# Nanobody variants against a helix-turn-helix protein from Actinomycetota

The site on this helix-turn-helix protein from Actinomycetota posed a problem of mixed chemistry. Its largely helical surface carried acidic and basic side chains right beside hydrophobic ones, so a binder had to cover nonpolar groups without leaving nearby charges cut off from water and short of partners.

Target sequence: MLTPERWSEFADLLDQTRKTRHLSIRATARLAGVPATTVQGWLDGTHNPSPTSRPQFLRLVSELGLDQKLPPGC

Starting nanobody (VHH) sequence: EVQLVESGGGLVQPGRSLTLSCAASGSKSSYHLMGWYRQAPGKQRELVAAIFDGITIYADSVKGRFTISRDNAKNSIYLQMNSLRPEDTALYYCARSNSSSHGFRYWGQGTQVTVSS

Computed backbone of the complex, before any changes:
Amino acid sequence: MLTPERWSEFADLLDQTRKTRHLSIRATARLAGVPATTVQGWLDGTHNPSPTSRPQFLRLVSELGLDQKLPPGC
Amino acid sequence: EVQLVESGGGLVQPGRSLTLSCAASGSKSSYHLMGWYRQAPGKQRELVAAIFDGITIYADSVKGRFTISRDNAKNSIYLQMNSLRPEDTALYYCARSNSSSHGFRYWGQGTQVTVSS
């Protein structure tokens, strides 16, 4: 079970993963189908995905190969 | 305070292997994102590999050759570097995140890896 504080560390992992794929914030947003500011909020760990954007967040996580380790409540 | 101490660097011939180690002290690191970065002269520091809760990621340039692992009992991470190339020559740093803030906040002093004939 992941604690709430591990969410920010998962967000850090997500940010590092997109960088290894050479994806800019804009390219990451296009991949997820959301505005760039939404992606910035996810990647800096300050904003959990909203219920409306959750499917797009989960798609991004899956495209980056990280869906097996999502924190609870994602 | 968290301290990170890298070891295992050295001079090796191309095609050979090295294992880097990073021991963390000061607090337990078992659930934190940890990683290896490297910096060659005149280049920006780049991520080599990272590990979080069993998930591993790698830079494209090292996939298939390098393996990151973690030993929670020893509060340590490792980087197995196989098939080393001159382009892998760099100062290698261990890094750890902080769960209450953004990005990697703790860094070691680095261990030099030199790959040359």
């Amino acid at each position: 079970m992941l604690t709430p504080e591990r969410w920010s560390e998962f967000a850090d992992l997500l940010d590092q993963t997109r960088k290894t794929r050479h994806l800019s914030i804009r390219a990451t947003a296009r991949l997820a189908g959301v505005p760039a500011t939404t992606v910035q909020g996810w990647l800096d760990g300050t904003h959990n995905p909203s219920p409306t954007s959750r499917p797009q967040f989960l798609r991004l996580v899956s495209e980056l190969g990280l869906d097996q380790k999502l924190p609870p409540g994602c | 305070e968290v301290q990170l101490v890298e070891s295992g660097g050295g001079l090796v011939q191309p095609g050979r292997s090295l294992t880097l180690s990073c021991a963390a002290s000061g607090s337990k690191s078992s659930y934190h994102l940890m990683g290896w970065y490297r910096q060659a002269p005149g280049k920006q520091r780049e991520l080599v590999a990272a590990i979080f809760d069993g998930i591993t990621i790698y830079a494209d340039s090292v996939k298939g050759r390098f393996t990151i692992s973690r030993d929670n009992a020893k509060n340590s991470i490792y980087l197995q570097m196989n098939s080393l190339r001159p382009e892998d020559t760099a100062l290698y740093y261990c890094a750890r995140s902080n769960s209450s803030s953004h990005g990697f906040r703790y860094w070691g002093q680095g261990t030099q890896v030199t790959v040359s004939s």

Every structure and outcome described here was computed, not measured. Residues are numbered sequentially along each chain, not by an antibody convention.

In the starting model, the target's Glu9 took hydrogen bonds from the binder's His32 and Ser97 and from the backbone of Leu33 and Ser99. Binder residues Leu33, Phe52, Ile55 and Ile57 gathered around target Leu13. The binder's Asp53 formed a salt bridge with target Arg6, and its framework Tyr37 hydrogen-bonded to target Gln16. Each variant was built from, and compared with, the best design up to that point, called the working design.

1. Glycine in place of Ile55, in CDR2, gave a predicted loss. The isoleucine had rested against the target's Leu13 and Lys69, and without it the nanobody could not be placed reliably. Glycine offers no side chain for packing and also loosens a loop, and either effect may have been responsible. The starting sequence remained the working design.

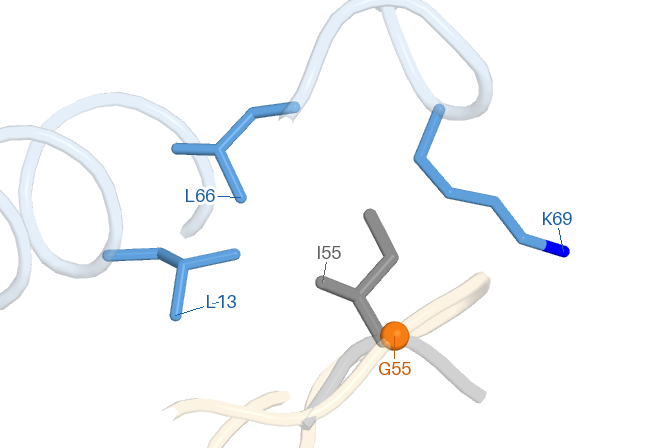
Glycine in place of Ile55 is shown near target Leu13, Leu66 and Lys69, with the variant laid onto the earlier design's pose, the old side chain gray, the new residue orange and the target's residues blue. Dashes in these pictures mark polar contacts in a single prediction; the description keeps to bonds found in a majority of the models.

2. Glutamine in place of His32 in CDR1, together with tyrosine in place of Ser99 in CDR3, was disfavored by the calculation. His32 had lain against target Glu9 and hydrogen-bonded to it, while Ser99 had touched target Glu5 and reached Glu9 through its backbone. No trustworthy arrangement emerged for the variant. Disturbed bonding around Glu9 was a plausible cause, though neither change could be blamed individually, and both were dropped.

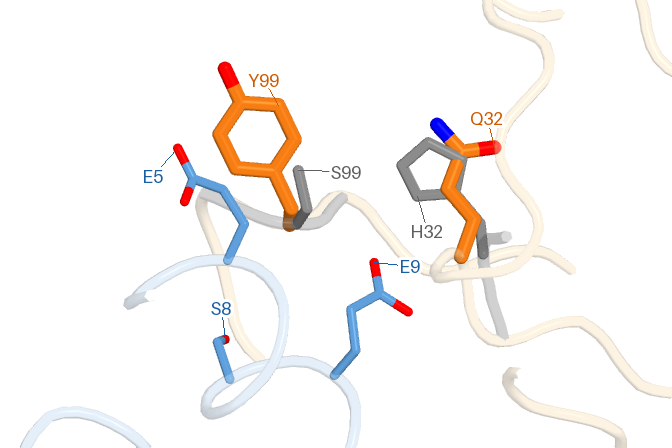
Glutamine in place of His32 and tyrosine in place of Ser99 are shown with target Glu5, Ser8 and Glu9.

3. Tyrosine in place of Phe104, in CDR3, produced a large predicted gain. The phenylalanine had leaned on target Gln16, yet the tyrosine kept no consistent contact with the target. Nearby, binder His102 came to lie against target Ser8 and Ala11 and hydrogen-bonded to the backbone of Leu43. Binder Ser99 left target Glu5, and binder Gly103 lost its backbone bond to target Asp12. The added hydroxyl may therefore have acted indirectly, by favoring a different shape of the loop. This variant became the working design.

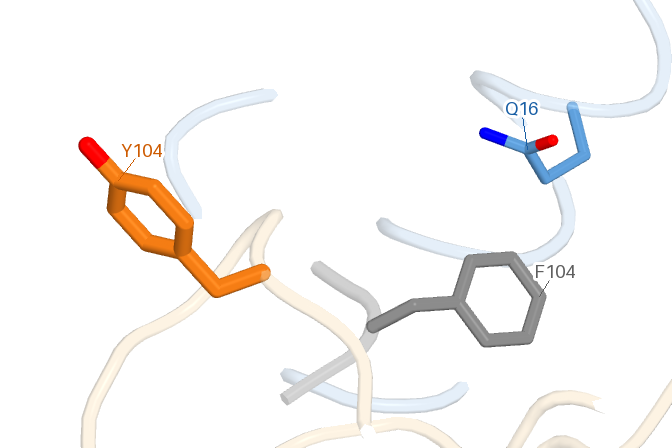
Tyrosine in place of Phe104 is shown with target Gln16.

4. Tryptophan in place of Phe52, in CDR2, was predicted to be helpful. In the working design, the phenylalanine had contacted the target's Glu9, Phe10 and Leu13. Tryptophan kept the first two, gave up Leu13 and reached Arg6 and Pro71. Its larger ring system probably spanned the space between the helix and the loop proline better, and both proline and arginine sit well against an aromatic face. The change was carried forward.

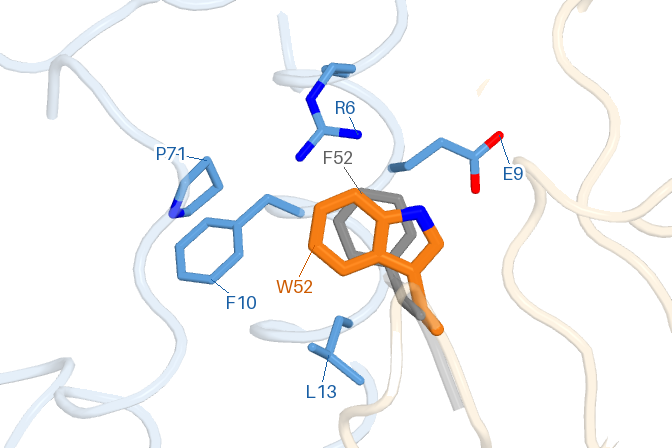
Tryptophan in place of Phe52 is shown among target Arg6, Glu9, Phe10, Leu13 and Pro71.

5. Glycine in place of Tyr31 in CDR1 and tyrosine in place of Ser97 in CDR3 together brought a predicted loss. Tyr31 had only grazed target Glu9, whereas the glycine backbone hydrogen-bonded to target Arg6. Tyr97 exchanged the serine's bond to Glu9 for one to target Ser8 and lay across Ser8, Glu9 and Asp12. Binder Trp52 gained a bond to Glu9 and contact with target Leu13, but the binder's Leu33 lost its backbone bond to Glu9 and its His102 lost its bonds to Ser8. The new contacts apparently did not repay those displaced, and the pair was not kept.

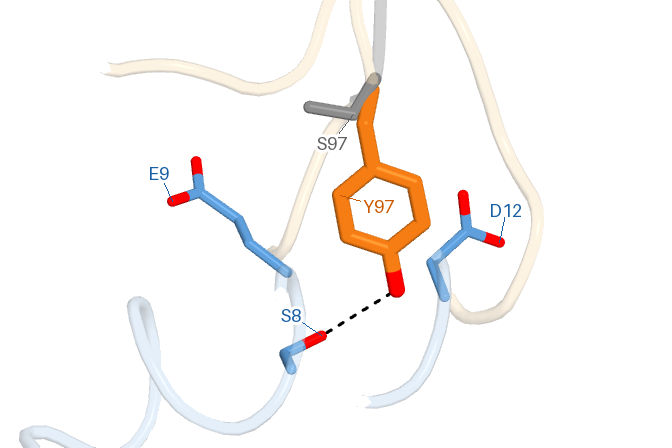
Tyrosine in place of Ser97 is shown with target Ser8, Glu9 and Asp12.

6. Methionine in place of Trp52 was strongly disfavored. The methionine touched target Glu9, Phe10 and Leu13, as phenylalanine had, and missed Arg6 and Pro71. Binder Tyr31 settled against Arg6 and Glu9 without making up the difference. Hydrophobic character alone seemed insufficient at this CDR2 position, where a thin, flexible chain could not supply the surface of a broad, rigid ring. Tryptophan stayed.

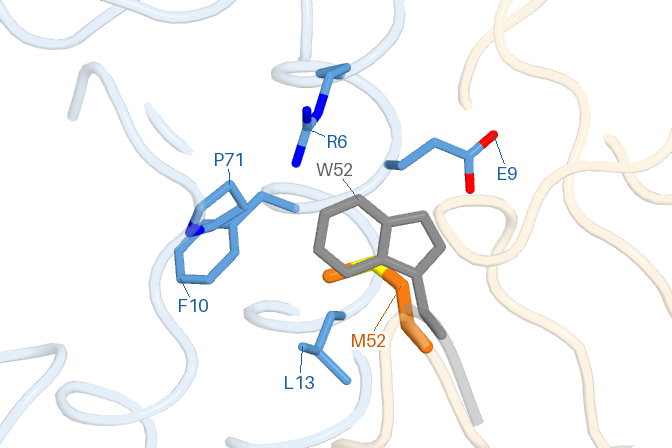
Methionine in place of Trp52 is shown among target Arg6, Glu9, Phe10, Leu13 and Pro71.

7. With glutamine in place of Arg105, in CDR3, the predicted loss was large. In the working design, Arg105 had formed a salt bridge with target Asp12, and the variant had no dependable placement on the target. Glutamine can donate hydrogen bonds but is shorter and uncharged, which suggested that the arginine's charge or reach mattered. Arginine was retained.

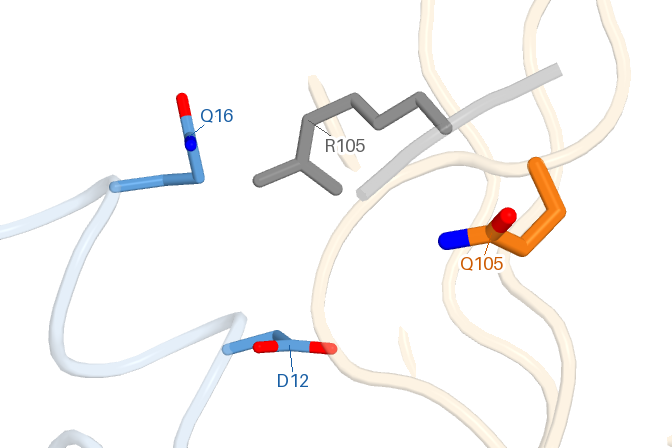
Glutamine in place of Arg105 is shown with target Asp12 and Gln16.

8. Tyrosine in place of Ser97, this time alone, was predicted to be very harmful. As in variant 5, the ring lay over target Ser8, Glu9 and Asp12 and bonded to Ser8, while binder Trp52 gained a bond to Glu9 and contact with Leu13. Again, Glu9 lost its bonds from binder Ser97 and Leu33, and Ser8 lost those from binder His102. The tyrosine was thus enough to cause this rearrangement, probably by crowding a space suited to serine, and it was discarded. The milder loss in variant 5 hinted that Gly31 had offset some of the damage.

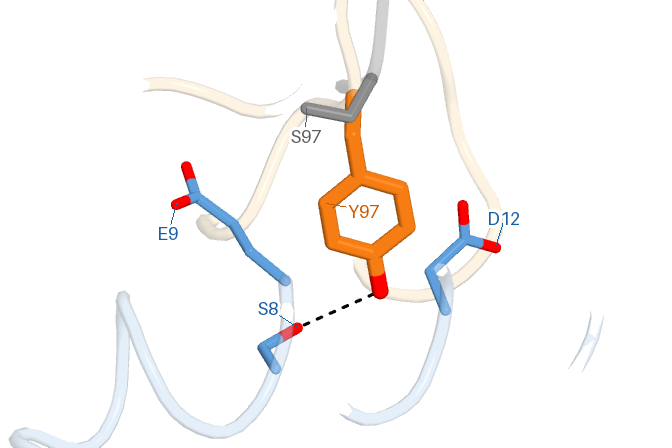
Tyrosine in place of Ser97 is shown beside target Ser8, Glu9 and Asp12.

9. Histidine in place of Asp53, in CDR2, led to a large predicted loss. The salt bridge with target Arg6 became a hydrogen bond, and a mostly neutral imidazole was presumably a poorer partner for arginine than a carboxylate. Binder Leu33 also lost its bond to target Glu9, and binder His102 lost its bond to the target's Ser8 backbone and its contact with Asp44. New packing by binder Trp52 on Leu13 and by Ser97 on Glu9 did not compensate, so aspartate stayed.

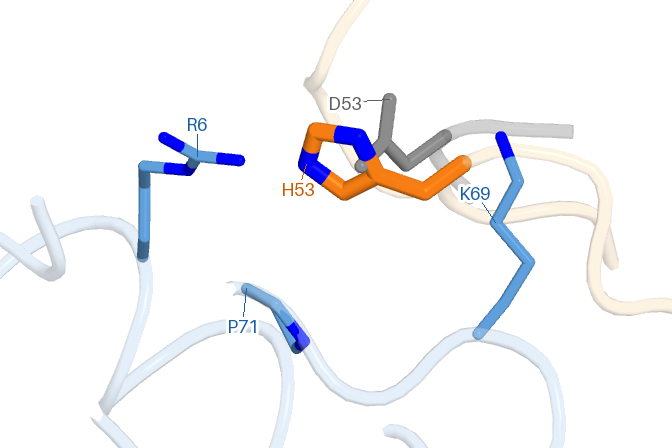
Histidine in place of Asp53 is shown with target Arg6, Lys69 and Pro71.

10. Glutamine in place of both Ile55 and Ile57, in CDR2, was heavily disfavored by the calculation. Both isoleucines had covered target Leu13, with Ile55 extending to Lys69 and Ile57 to Gln16 and Thr17. The variant's position on the target was too uncertain to interpret. Polar amides were likely a poor cover for the leucine, although the two changes could not be weighed separately. Both isoleucines were kept.

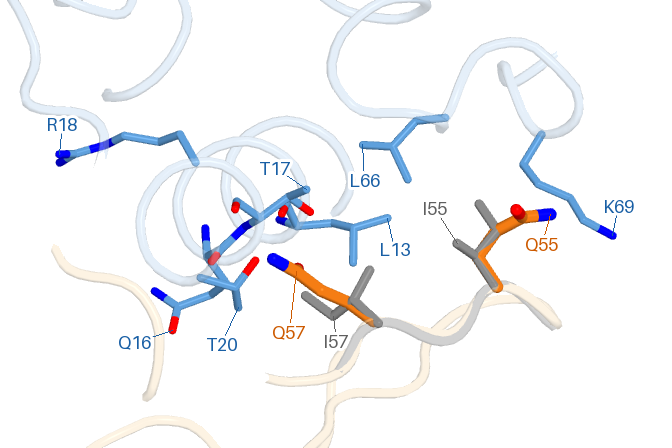
Glutamines in place of Ile55 and Ile57 are shown near target Leu13, Gln16, Thr17 and Lys69, with the variant laid onto the earlier design's pose.

11. Glycine in place of Tyr31 in CDR1, combined with lysine in place of His102 in CDR3, yielded a predicted gain. Position 31 only brushed target Glu9 before and after. His102 had hydrogen-bonded to the target's Ser8, Leu43 and Asp44 and lain against Ser8, Ala11, Asp12 and Asp44, whereas lysine merely skimmed Ser8, Asp44, Gly45 and Thr46. These sparser contacts did not explain the gain. A positive charge may have suited the acidic surroundings, or glycine may have eased the shape of CDR1, but neither change was tested alone. Both entered the working design.

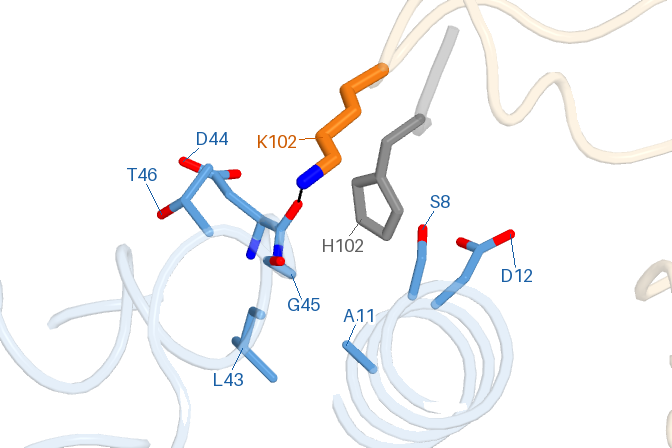
Lysine in place of His102 is shown with target Ser8, Ala11, Asp12, Leu43, Asp44, Gly45 and Thr46.

12. Tyrosine in place of Trp52 was predicted to be harmful. On the target, the tyrosine kept Glu9 and picked up Leu13 but lost Arg6, Phe10 and Pro71. Taken with phenylalanine and methionine, this suggested that the position rewarded the size and reach of the indole, beyond simply being aromatic. The working design was unchanged.

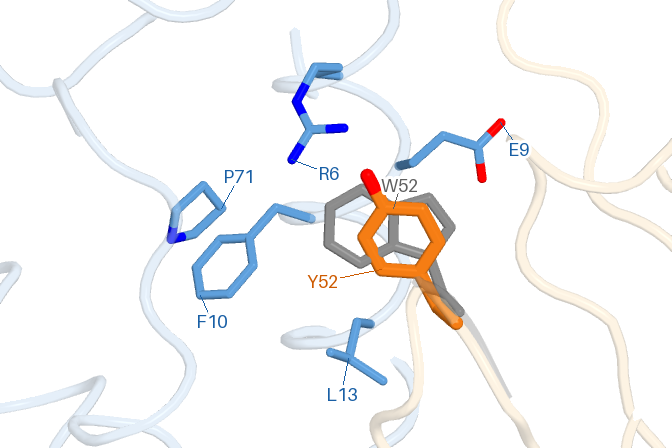
Tyrosine in place of Trp52 is shown among target Arg6, Glu9, Phe10, Leu13 and Pro71.

13. Asparagine in place of Leu33 in CDR1 and serine in place of Trp52 in CDR2 caused a large predicted loss. Leu33 had rested on target Asp12 and Leu13 while its backbone bonded to Glu9, and Trp52 had covered the adjoining patch out to Pro71. The calculation found no convincing way to seat the variant. Losing so much nonpolar surface was the likely reason, with each change's share unknown. Neither was adopted.

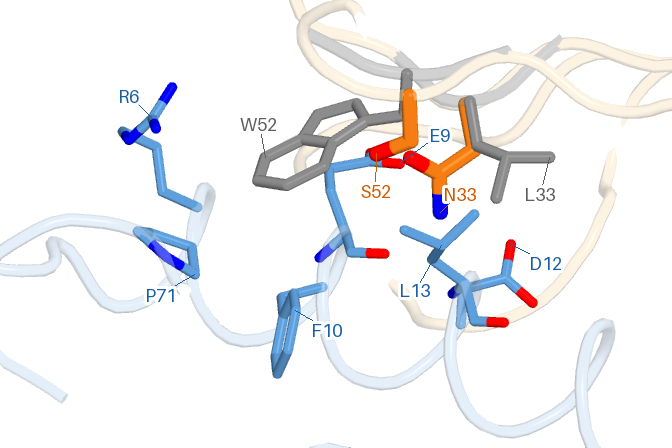
Asparagine in place of Leu33 and serine in place of Trp52 are shown near target Arg6, Glu9, Phe10, Asp12, Leu13 and Pro71, with the variant laid onto the earlier design's pose.

14. Phenylalanine in place of Arg105 was disfavored. The arginine had paired with target Asp12 and touched Gln16, while the ring simply lay against Asp12. Binder Lys102 took over the salt bridge and bonded to the backbone of target Ser8. That substitute charge, absent in variant 7, may explain why this loss was smaller than with glutamine. Arg105 again stayed.

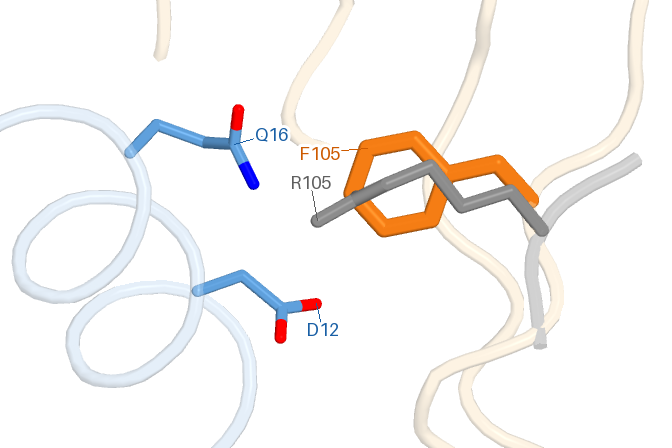
Phenylalanine in place of Arg105 is shown with target Asp12 and Gln16.

15. For valine in place of Ile55 in CDR2 with proline in place of Lys102 in CDR3, a large loss was predicted. Valine, one carbon smaller, still met target Lys69 but no longer Leu13. Proline rested on target Asp44, removing a positive charge and restricting the backbone. Binder Trp52 and Ser99 gained contact with target Leu13 and Glu5 respectively, and binder Lys63 came near the like-charged target Arg21. Poorer packing, loop strain or repulsion could each have contributed, and both changes were set aside.

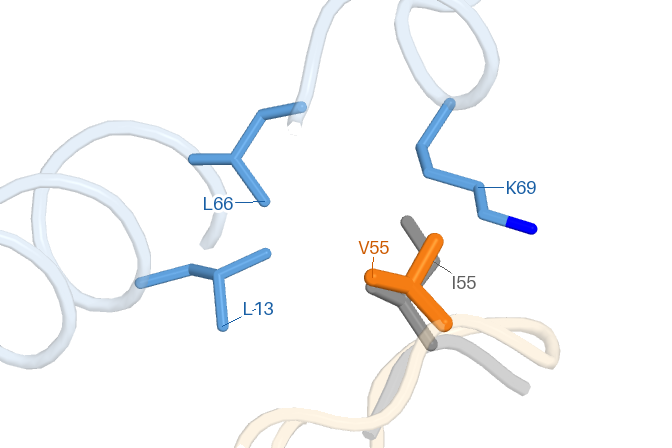
Valine in place of Ile55 is shown with target Leu13, Leu66 and Lys69.

16. Lysine in place of Ser97, in CDR3, came out as a predicted loss. The lysine lay along target Ser8, Glu9 and Asp12, bonding to Ser8 and forming a salt bridge with Asp12. Binder Trp52 also gained contact with target Leu13, and binder Ser99 with target Glu5 and Ser8. However, the serine's bond to Glu9 disappeared, as did the bridge from binder Arg105 to Asp12. The lysine seemed to displace an existing charge pair, and serine was retained.

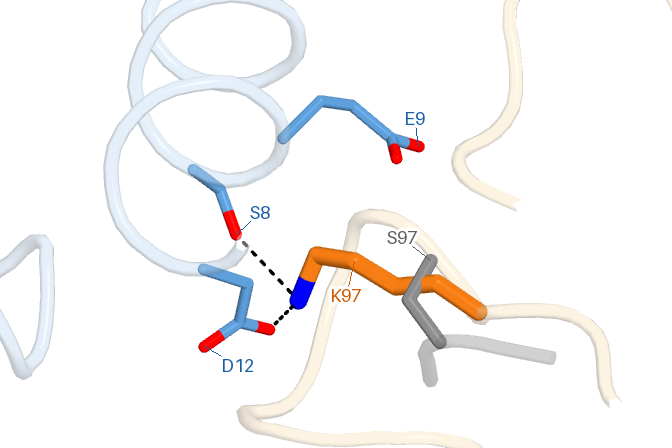
Lysine in place of Ser97 is shown with target Ser8, Glu9 and Asp12.

The best design overall was variant 11, which carried glycine in place of Tyr31, tryptophan in place of Phe52, lysine in place of His102 and tyrosine in place of Phe104. It showed a large predicted gain over the start, and its interface was modelled with confidence.

Final sequence: EVQLVESGGGLVQPGRSLTLSCAASGSKSSGHLMGWYRQAPGKQRELVAAIWDGITIYADSVKGRFTISRDNAKNSIYLQMNSLRPEDTALYYCARSNSSSKGYRYWGQGTQVTVSS

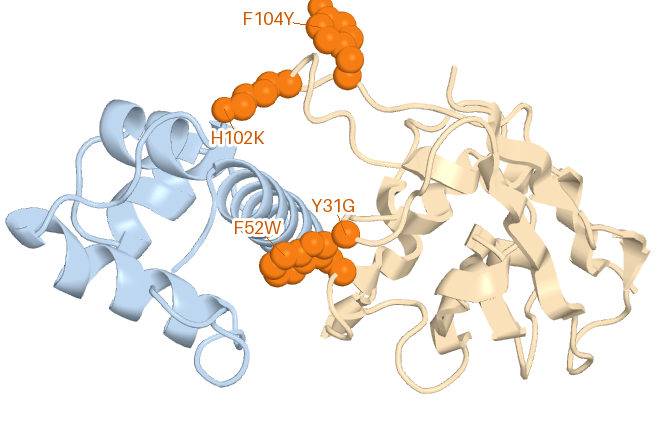
The whole final complex is shown with the target pale blue, the binder pale orange and the side chains that differ from the start as orange spheres.

The predictions favored a binder that gave each of the target's central charges a partner. Binder Asp53 paired with Arg6 and Arg105 with Asp12, while His32, a small Ser97 and the Leu33 backbone hydrogen-bonded to Glu9. For packing, they favored tryptophan at binder position 52, spanning target Arg6, Glu9, Phe10 and Pro71, and the binder's aliphatic Leu33, Ile55 and Ile57 around target Leu13. Framework Tyr37 and Leu47 met target Gln16 but were never varied. Tyrosine was preferred at binder position 104 despite having no steady target contact, and Gly31 and Lys102 were favored as a pair.

The predictions argued against smaller side chains at binder position 52, bulky or long ones at 97, removal of the charge at 53 or 105, and variants that trimmed the cover over target Leu13 or made it polar. Extra contacts were a poor guide when they came at the expense of the existing bonds to the target's Glu9 and Asp12.